# A nanobody against the helices of a YicC-like domain

One glutamate stood out on the surface we are going to look at. It was the only one in a helical patch otherwise rich in lysine, leucine and isoleucine. The patch belonged to our target, an endoribonuclease YicC-like C-terminal domain-containing protein from a Candidatus Anoxychlamydiales bacterium, and the binder was a nanobody of 122 residues.

The target sequence: MIFDSVEKAINSVIQMRKKEGLVIKADLEKRIIAIKKQLLSIQKKAPITKKNFEKRLKTKFEDIFRDKSEIEDRLLKEVAIFADKIDITEEILRLDNHLKEFLLLLKAKQTSVGRKLEFLLQECLREANTIASKASDADISRAAVAIKDEIEKIKEQLQNIE

The starting nanobody: QVQLQESGGGLVQAGGSLRLSCAASGTIFEIINAGWYRQAPGKERELVASITHDGSTNYADSVKGRFTISRDNAKNTVYLQMNSLKPEDTAVYYCAVDIFTSGPSSGEYFYWGQGTQVTVSS

Computed backbone of the complex, before any changes:
């Protein structure tokens, strides 16, 4: 009787840990999806923002140097260089790949994946920070902050698994 | 939690038509890429048609011109319209979705439906 009760208590604790793990994985999946929604909005806006930035710079340079045709080619080259500095295409692609890898690890039946997931979160955070710092658009900046907020929430949940 | 519910399968005579539906639960439909796969008895699962979140489509050669994949974002549903059905189209049809830019392949989709049987009699 006493040994039987201890065995039932142990099995109950084991089942609670399995259920807790499933709930945490579902929450992490939900947050990765939320990050992807924000990233998709950034991806749609980014080409428009770069084009608008180029146009604004060209207009300002033309206003300053409107009668100096011989230096116009140099100014157009400088506009293109500055526009490339706000280009976040690679960061968007890398962040998308990190999110995919995160979900693949989350679905894997491997044990002890927490350190790999934390590494991927740091990589995601790095890309989000770069997107935020390069952004010249308030909507992109807000989306990048929302991504960073979700990453912090995922980090909190990963600590609950450990 | 994302769940997929297929419907529209059944028994149909050769030359007939069926429309498969895949309803996605949750709030992710606007960002999903989707595919229809099929698996005949004793054969490997194969991609039939796919559609990206922005509407780009792709088809297996065996179904081009006969099958059409589409999506209705208001109903959170992906459709496979199957016309001019042949007995060799007999299989279990599976809806599959993901949310990433990499192309779909068997086992890389994150969410799978349970499948719906399509049987085409001669």
């Amino acid at each position: 009787m006493i040994f039987d009760s201890v065995e039932k208590a142990i099995n109950s604790v084991i089942q609670m840990r399995k259920k807790e793990g499933l709930v945490i994985k579902a929450d992490l999946e939900k947050r990765i999806i939320a990050i992807k929604k924000q990233l998709l909005s950034i991806q749609k806006k980014a080409p428009i923002t770069k084009k608008n930035f180029e146009k604004r710079l060209k207009t300002k340079f033309e206003d300053i140097f409107r009668d100096k045709s011989e230096i116009e080619d140099r100014l157009l080259k400088e506009v293109a260089i500055f526009a490339d500095k706000i280009d976040i295409t690679e960061e968007i692609l890398r962040l998308d790949n990190h999110l995919k890898e995160f979900l693949l690890l989350l679905k894997a039946k491997q044990t002890s994946v927490g350190r790999k997931l934390e590494f991927l979160l740091q990589e995601c955070l790095r890309e989000a920070n770069t997107i935020a710092s390069k952004a010249s658009d308030a909507d992109i900046s807000r989306a990048a902050v929302a991504i960073k907020d979700e990453i912090e929430k995922i980090k909190e949940q990963l600590q609950n698994i450990e | 939690q994302v769940q997929l519910q297929e419907s529209g399968g059944g028994l149909v005579q050769a030359g007939g038509s069926l429309r498969l539906s895949c309803a996605a639960s949750g709030t992710i439909f606007e960002i999903i890429n989707a595919g229809w796969y099929r698996q005949a008895p004793g054969k490997e699962r194969e991609l039939v048609a796919s559609i990206t979140h922005d509407g780009s489509t792709n088809y297996a050669d065996s179904v081009k011109g006969r099958f059409t994949i589409s999506r209705d974002n208001a109903k959170n549903t992906v459709y496979l319209q199957m016309n001019s059905l042949k007995p060799e189209d007999t299989a279990v049809y599976y809806c599959a979705v993901d949310i990433f830019t990499s192309g779909p392949s068997s086992g890389e989709y994150f969410y799978w439906g349970q499948g719906t049987q399509v049987t085409v009699s001669s």

Every structure and every effect on binding that I describe was computed, and none was measured. Numbering runs sequentially along each chain, without an antibody numbering scheme. Each candidate was built from the best design so far, which I call the parent, and compared with it.

In the starting model, the binder's CDR1 residues I28 and I31 and its CDR2 residue H53 lay along the target's I33, K36, K37 and L40. CDR3 reached both that stretch and a second helical stretch, from the target's L99 to K107. The binder's Y111 was hydrogen-bonded to our glutamate, the target's E29.

## The phenylalanines of CDR3

We began with F110N, and under that variant, interaction with the target was predicted to be disfavoured. The binder's F110 had rested against the target's K100, L103, L104 and K107, with a backbone hydrogen bond to K107. Remember that a lysine is mostly hydrocarbon until you reach its tip, so these residues offered a broad greasy surface. Asparagine, small and polar, probably covered it poorly, and the model could no longer place the nanobody reliably.

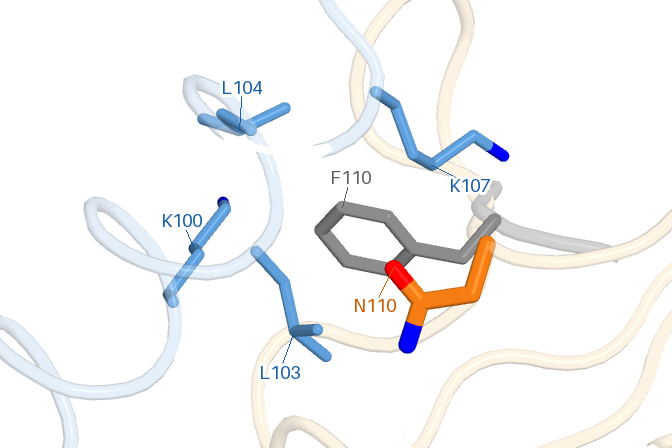
F110N laid onto the parent's pose beside the target's K100, L103, L104 and K107, with the old side chain gray, the new one orange and the target's residues blue. These views use one predicted model apiece and draw its polar contacts as dashes; the text counts only contacts that most of the models share.

When F100R was introduced, the predicted verdict for binding was impairment. The binder's F100 had nestled against the target's L99, K100 and L103, and with arginine there was no dependable pose. A positive charge among leucines and next to a lysine was plausibly a poor exchange for a nonpolar ring.

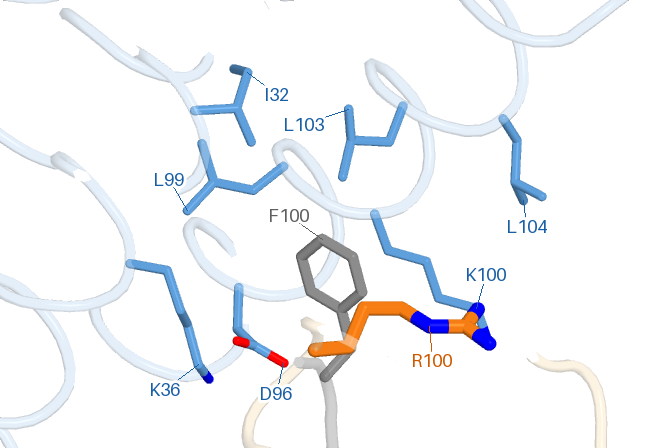
F100R laid onto the parent's pose, with the target's K36, D96, L99, K100 and L103.

For F100I, the computed call was worse. Isoleucine kept the hydrophobic character, yet the ring's contacts with the target's L99, K100 and L103 gave way to an uncertain docking. Charge therefore could not be the whole story, and I suspected shape, since isoleucine is shorter and branches close to the backbone.

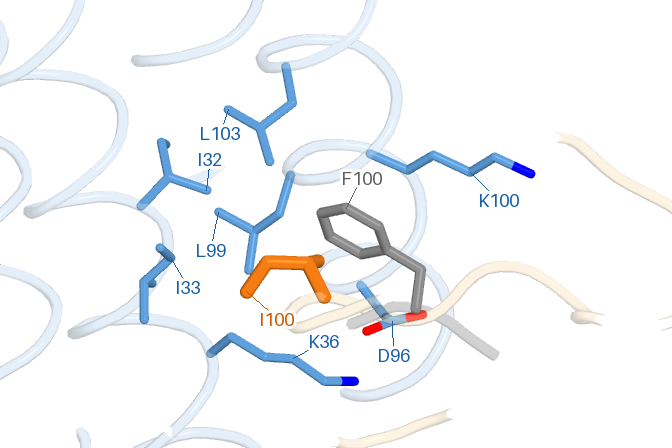
F100I laid onto the parent's pose, with the target's I32, K36, L99, K100 and L103.

Under F100L, the modelled interaction was disfavoured. Leucine branches one carbon farther out and often stands in for phenylalanine, but it too left the complex without a trustworthy arrangement. The target's L99 and L103 seemed to call for the reach and flat face of the ring.

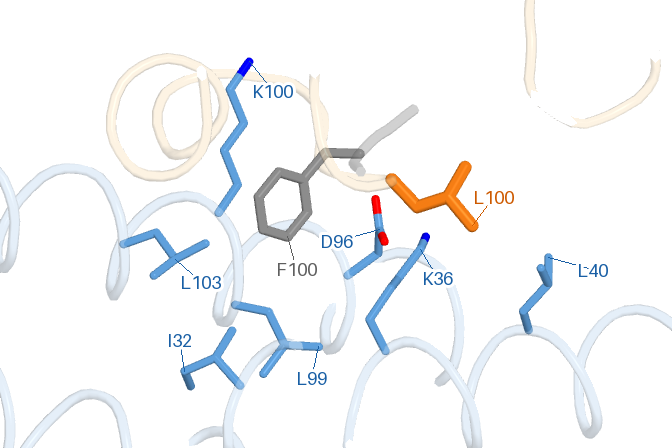
F100L laid onto the parent's pose, with the target's K36, L99, K100 and L103.

With F110D introduced, the expected verdict was impairment. You might have thought an aspartate would pair with the target's K100 or K107, but no settled pose emerged to show it. As with asparagine, the likely cost was the ring that had covered the target's L103 and L104.

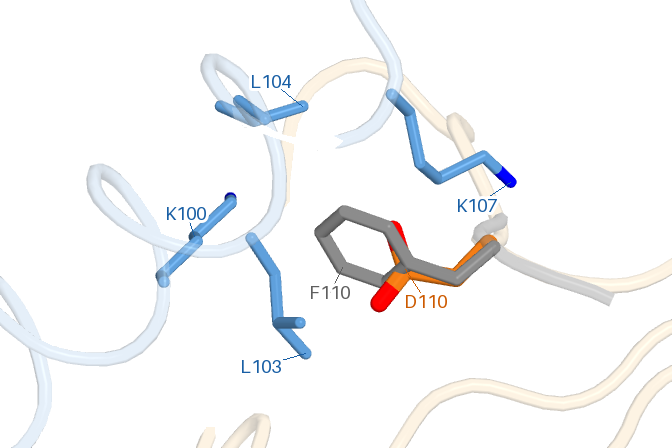
F110D laid onto the parent's pose, with the target's K100, L103, L104 and K107.

Next came F100Y, and the predicted call was worse. Tyrosine added only a hydroxyl to the ring that had met the target's L99, K100 and L103, yet the docking became unreliable. Perhaps the hydroxyl had no room, or no partner to make up for the water it would lose on burial.

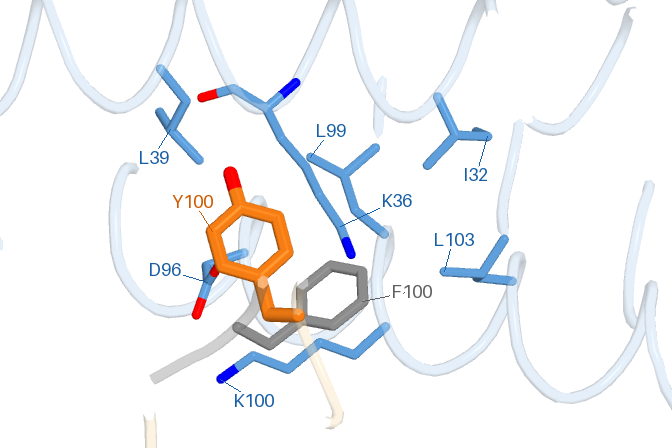
F100Y, with the target's I32, K36, L39, L99, K100 and L103.

## CDR1 and the two ends of CDR3

Under E30Y, binding was predicted to be disfavoured. The binder's E30, in CDR1, had no consistent contact with the target, and yet with tyrosine in its place the model could not settle on a complex. The contacts did not explain this result.

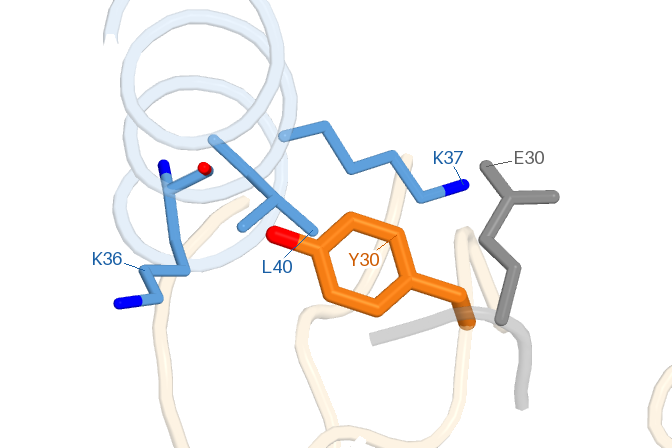
E30Y laid onto the parent's pose, with the target's K36, K37 and L40.

When E30G was introduced, the computed verdict was impairment, again with an uncertain pose and no lost contact to blame. A large residue and a tiny one had now fared alike. Both removed a negative charge near a lysine-rich surface, so longer-range attraction was one possible explanation.

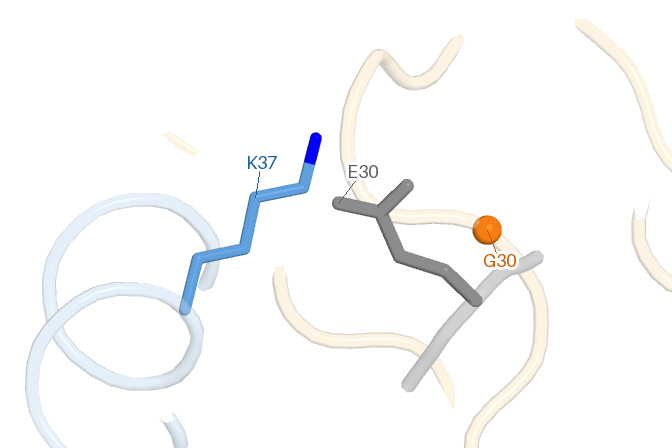
E30G laid onto the parent's pose, with the target's K37.

For the pair F100I/Y111V, the predicted call was worse. The binder gave up both the ring against the target's L99, K100 and L103 and the tyrosine that had touched and hydrogen-bonded to the target's E29. No reliable pose remained. Since F100I had already done that alone, we could not tell what the valine contributed.

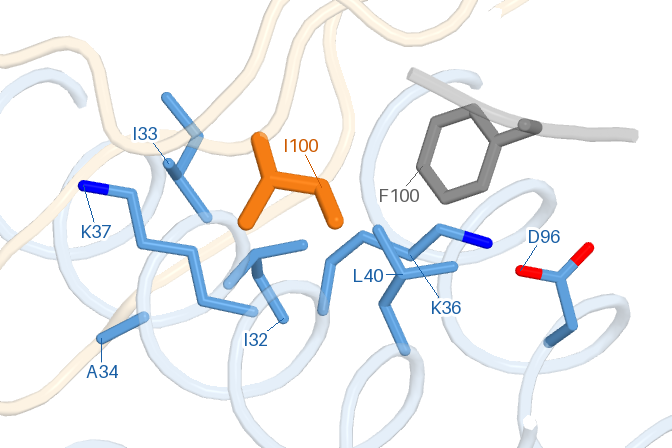
F100I from the paired replacement, laid onto the parent's pose, with the target's I33, K36, K37, L40 and D96.

Under T27D, interaction with the target was predicted to be favoured, and this candidate became the parent. The binder's T27 had made no lasting contact, whereas D27 leaned against the target's K30 and the whole pose shifted. The binder's F29 came to lie on the target's I33, K36 and K37, taking over contacts from its CDR1 neighbours I28 and I31. An acid suited this basic neighbourhood, although no salt bridge to K30 appeared. The benefit may have come from reseating the loop as much as from the new contact.

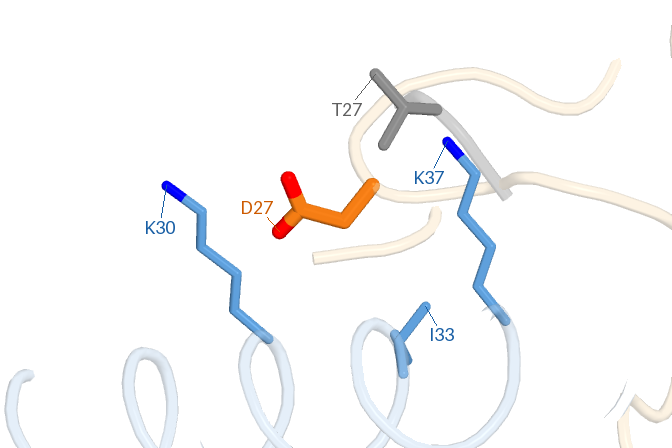
T27D, with the target's K30, I33 and K37.

## The stretch of CDR3 facing the target's D96

When F100Y/T101A was introduced into this parent, the predicted verdict was severe impairment. In the shifted pose, the binder's F100 touched the target's D96 as well as L99, K100 and L103. The binder's T101 hydrogen-bonded to the target's K36 and Q43 and, through backbone, to D96. With both replaced, the model had no convincing placement. Alanine lacks threonine's hydroxyl, but F100Y had been unfavourable on its own earlier, so I could not divide the loss between them.

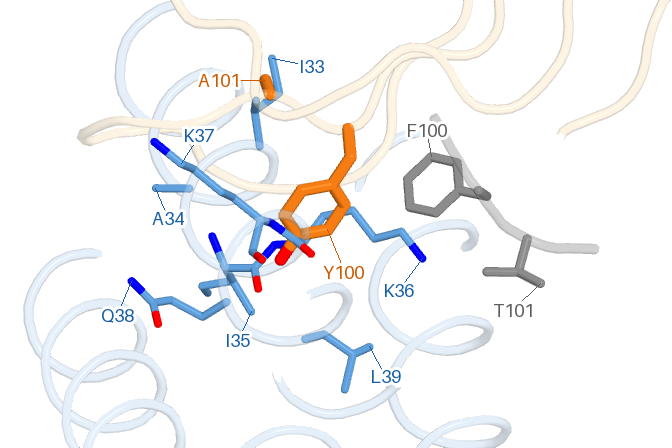
F100Y/T101A laid onto the parent's pose, with the target's I33, K36, K37 and L39.

For S102Y, the computed call was worse. The binder's serine had hydrogen-bonded to the target's K100, while the tyrosine bonded to Q43 and lay against L93 and D96. Elsewhere, the binder's D98 gained a salt bridge to the target's K100, and its F100 reached the target's K36. Against that, the binder's I99 left the target's I33, and its G103 lost a backbone hydrogen bond to the target's K100. The bulky ring apparently disturbed the loop, and the new contacts did not make up for it.

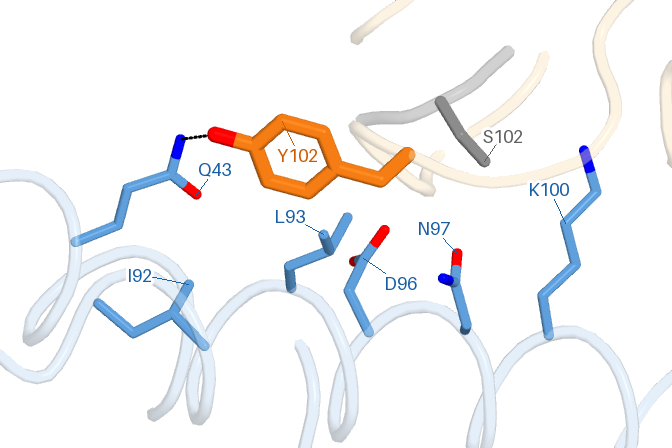
S102Y, with the target's Q43, L93, D96 and K100.

## CDR3 along the target's L103 and E29

Under I32Q/Y111W, the modelled interaction was favoured, and both replacements passed into the new parent. In CDR1, the binder's I32 had rested on the target's L40, which the glutamine only grazed. In CDR3, W111 kept the tyrosine's contact and hydrogen bond with the target's E29 and extended onto I33 and L103. An indole offers both a hydrogen-bond donor and a wide nonpolar face, so it could plausibly bridge the two helical stretches. Neither replacement was tested alone, however, so the credit belonged to the pair.

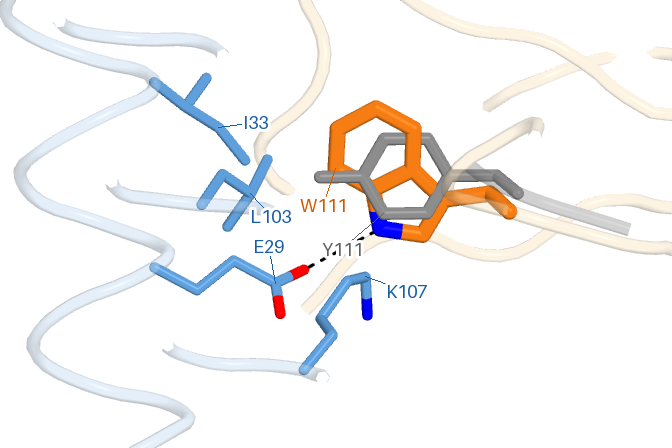
Y111W from the paired replacement, with the target's E29, I33, L103 and K107.

With F100D introduced, the expected verdict was severe impairment. The ring's contacts with the target's D96, L99, K100 and L103 gave way to an unresolved pose. Aspartate supplied little nonpolar surface and would have put a negative charge near the target's D96. Like the other replacements here, it suggested a site closely matched to phenylalanine.

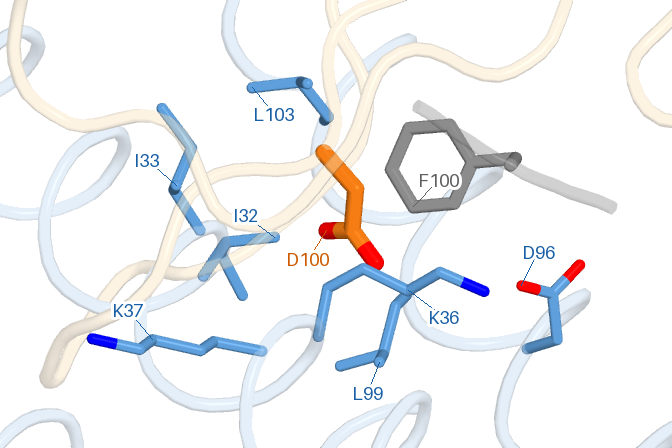
F100D laid onto the parent's pose, with the target's K36, D96, L99 and L103.

For W111H, the predicted call was far worse. The binder's tryptophan had spanned the target's E29, I33 and L103, and histidine held none of them steadily. The binder's D27, F29 and I99 also lost their contacts with the target's K30, K36 and I33, respectively. There were gains, a salt bridge from the binder's D98 to the target's K100 and contacts from its I99 and F100 to the target's K36, but they did not compensate. Histidine can donate a hydrogen bond too, so I inferred that size and nonpolar area mattered.

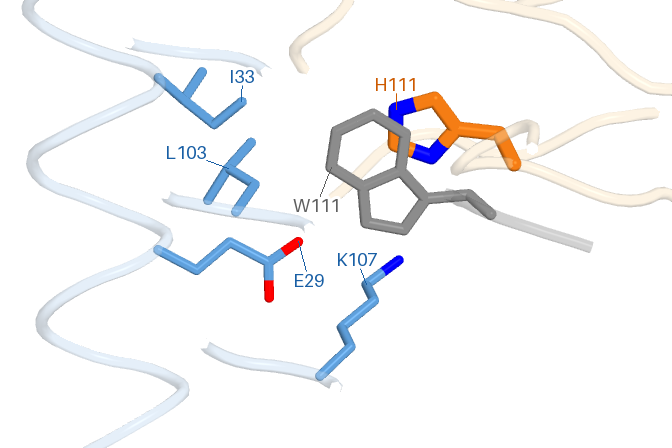
W111H, with the target's E29, I33, L103 and K107.

Under F110Y, interaction with the target was predicted to be favoured, and the replacement was kept. The binder's F110 had lain against the target's K100, L103, L104 and K107. Tyrosine retained L103 and K107, made a backbone hydrogen bond to K107, and reached E29 with both a contact and a hydrogen bond. The binder's S102 also picked up a hydrogen bond to the target's K100, while its D27 left the target's K30 and its F29 left the target's I33 and K36. Unlike asparagine or aspartate, tyrosine preserved the ring, and its hydroxyl probably paid off because a carboxylate was within reach.

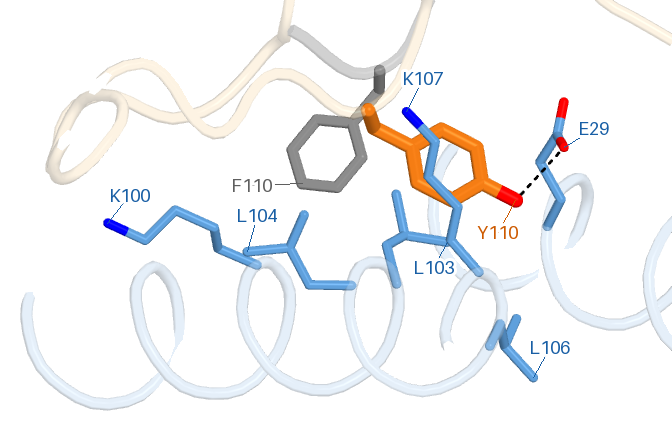
F110Y, with the target's E29, K100, L103, L104 and K107.

## The interface as a whole

That candidate was the best overall. It carried T27D/I32Q/F110Y/Y111W, was predicted to bind far better than the starting nanobody, and had a confidently modelled interface.

Its sequence: QVQLQESGGGLVQAGGSLRLSCAASGDIFEIQNAGWYRQAPGKERELVASITHDGSTNYADSVKGRFTISRDNAKNTVYLQMNSLKPEDTAVYYCAVDIFTSGPSSGEYYWWGQGTQVTVSS

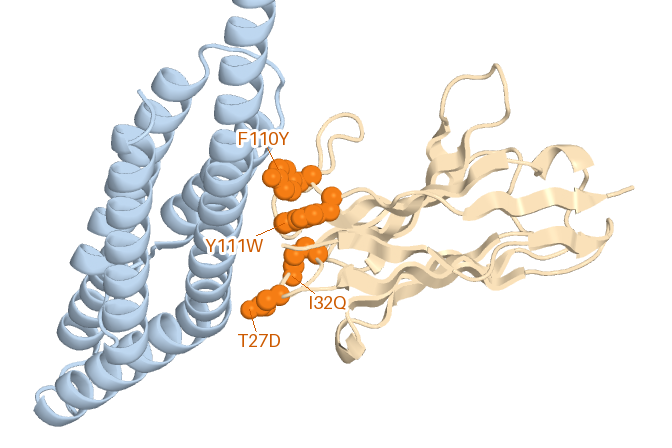
The final complex, with the target pale blue, the binder pale orange and the side chains that differ from the start as orange spheres.

So what did this target want? The predictions favoured an interface carried mainly by the aromatic residues of CDR3. They favoured phenylalanine at binder position 100, against the target's D96, L99, K100 and L103. At binder positions 110 and 111 they favoured large rings that also donate hydrogen bonds, tyrosine and tryptophan, each touching the target's L103 and bonding to E29.

Between those rings, the favoured design had a nonpolar I99 against the target's I33 and K36, and small T101, S102 and G103 hydrogen-bonding to the target's D96 and K100. In CDR1 it had an aromatic F29 on the target's K37 and L40, and an acidic E30 that ended in a salt bridge with the target's K44. Aspartate was also favoured at binder position 27, although its direct contact did not last.

As for what to avoid in the binder, the predictions went against every replacement tried for F100, even tyrosine and leucine. They also went against small polar residues at 110, histidine at 111, a bulky tyrosine at 102, and trading the acid at 30 for tyrosine or glycine.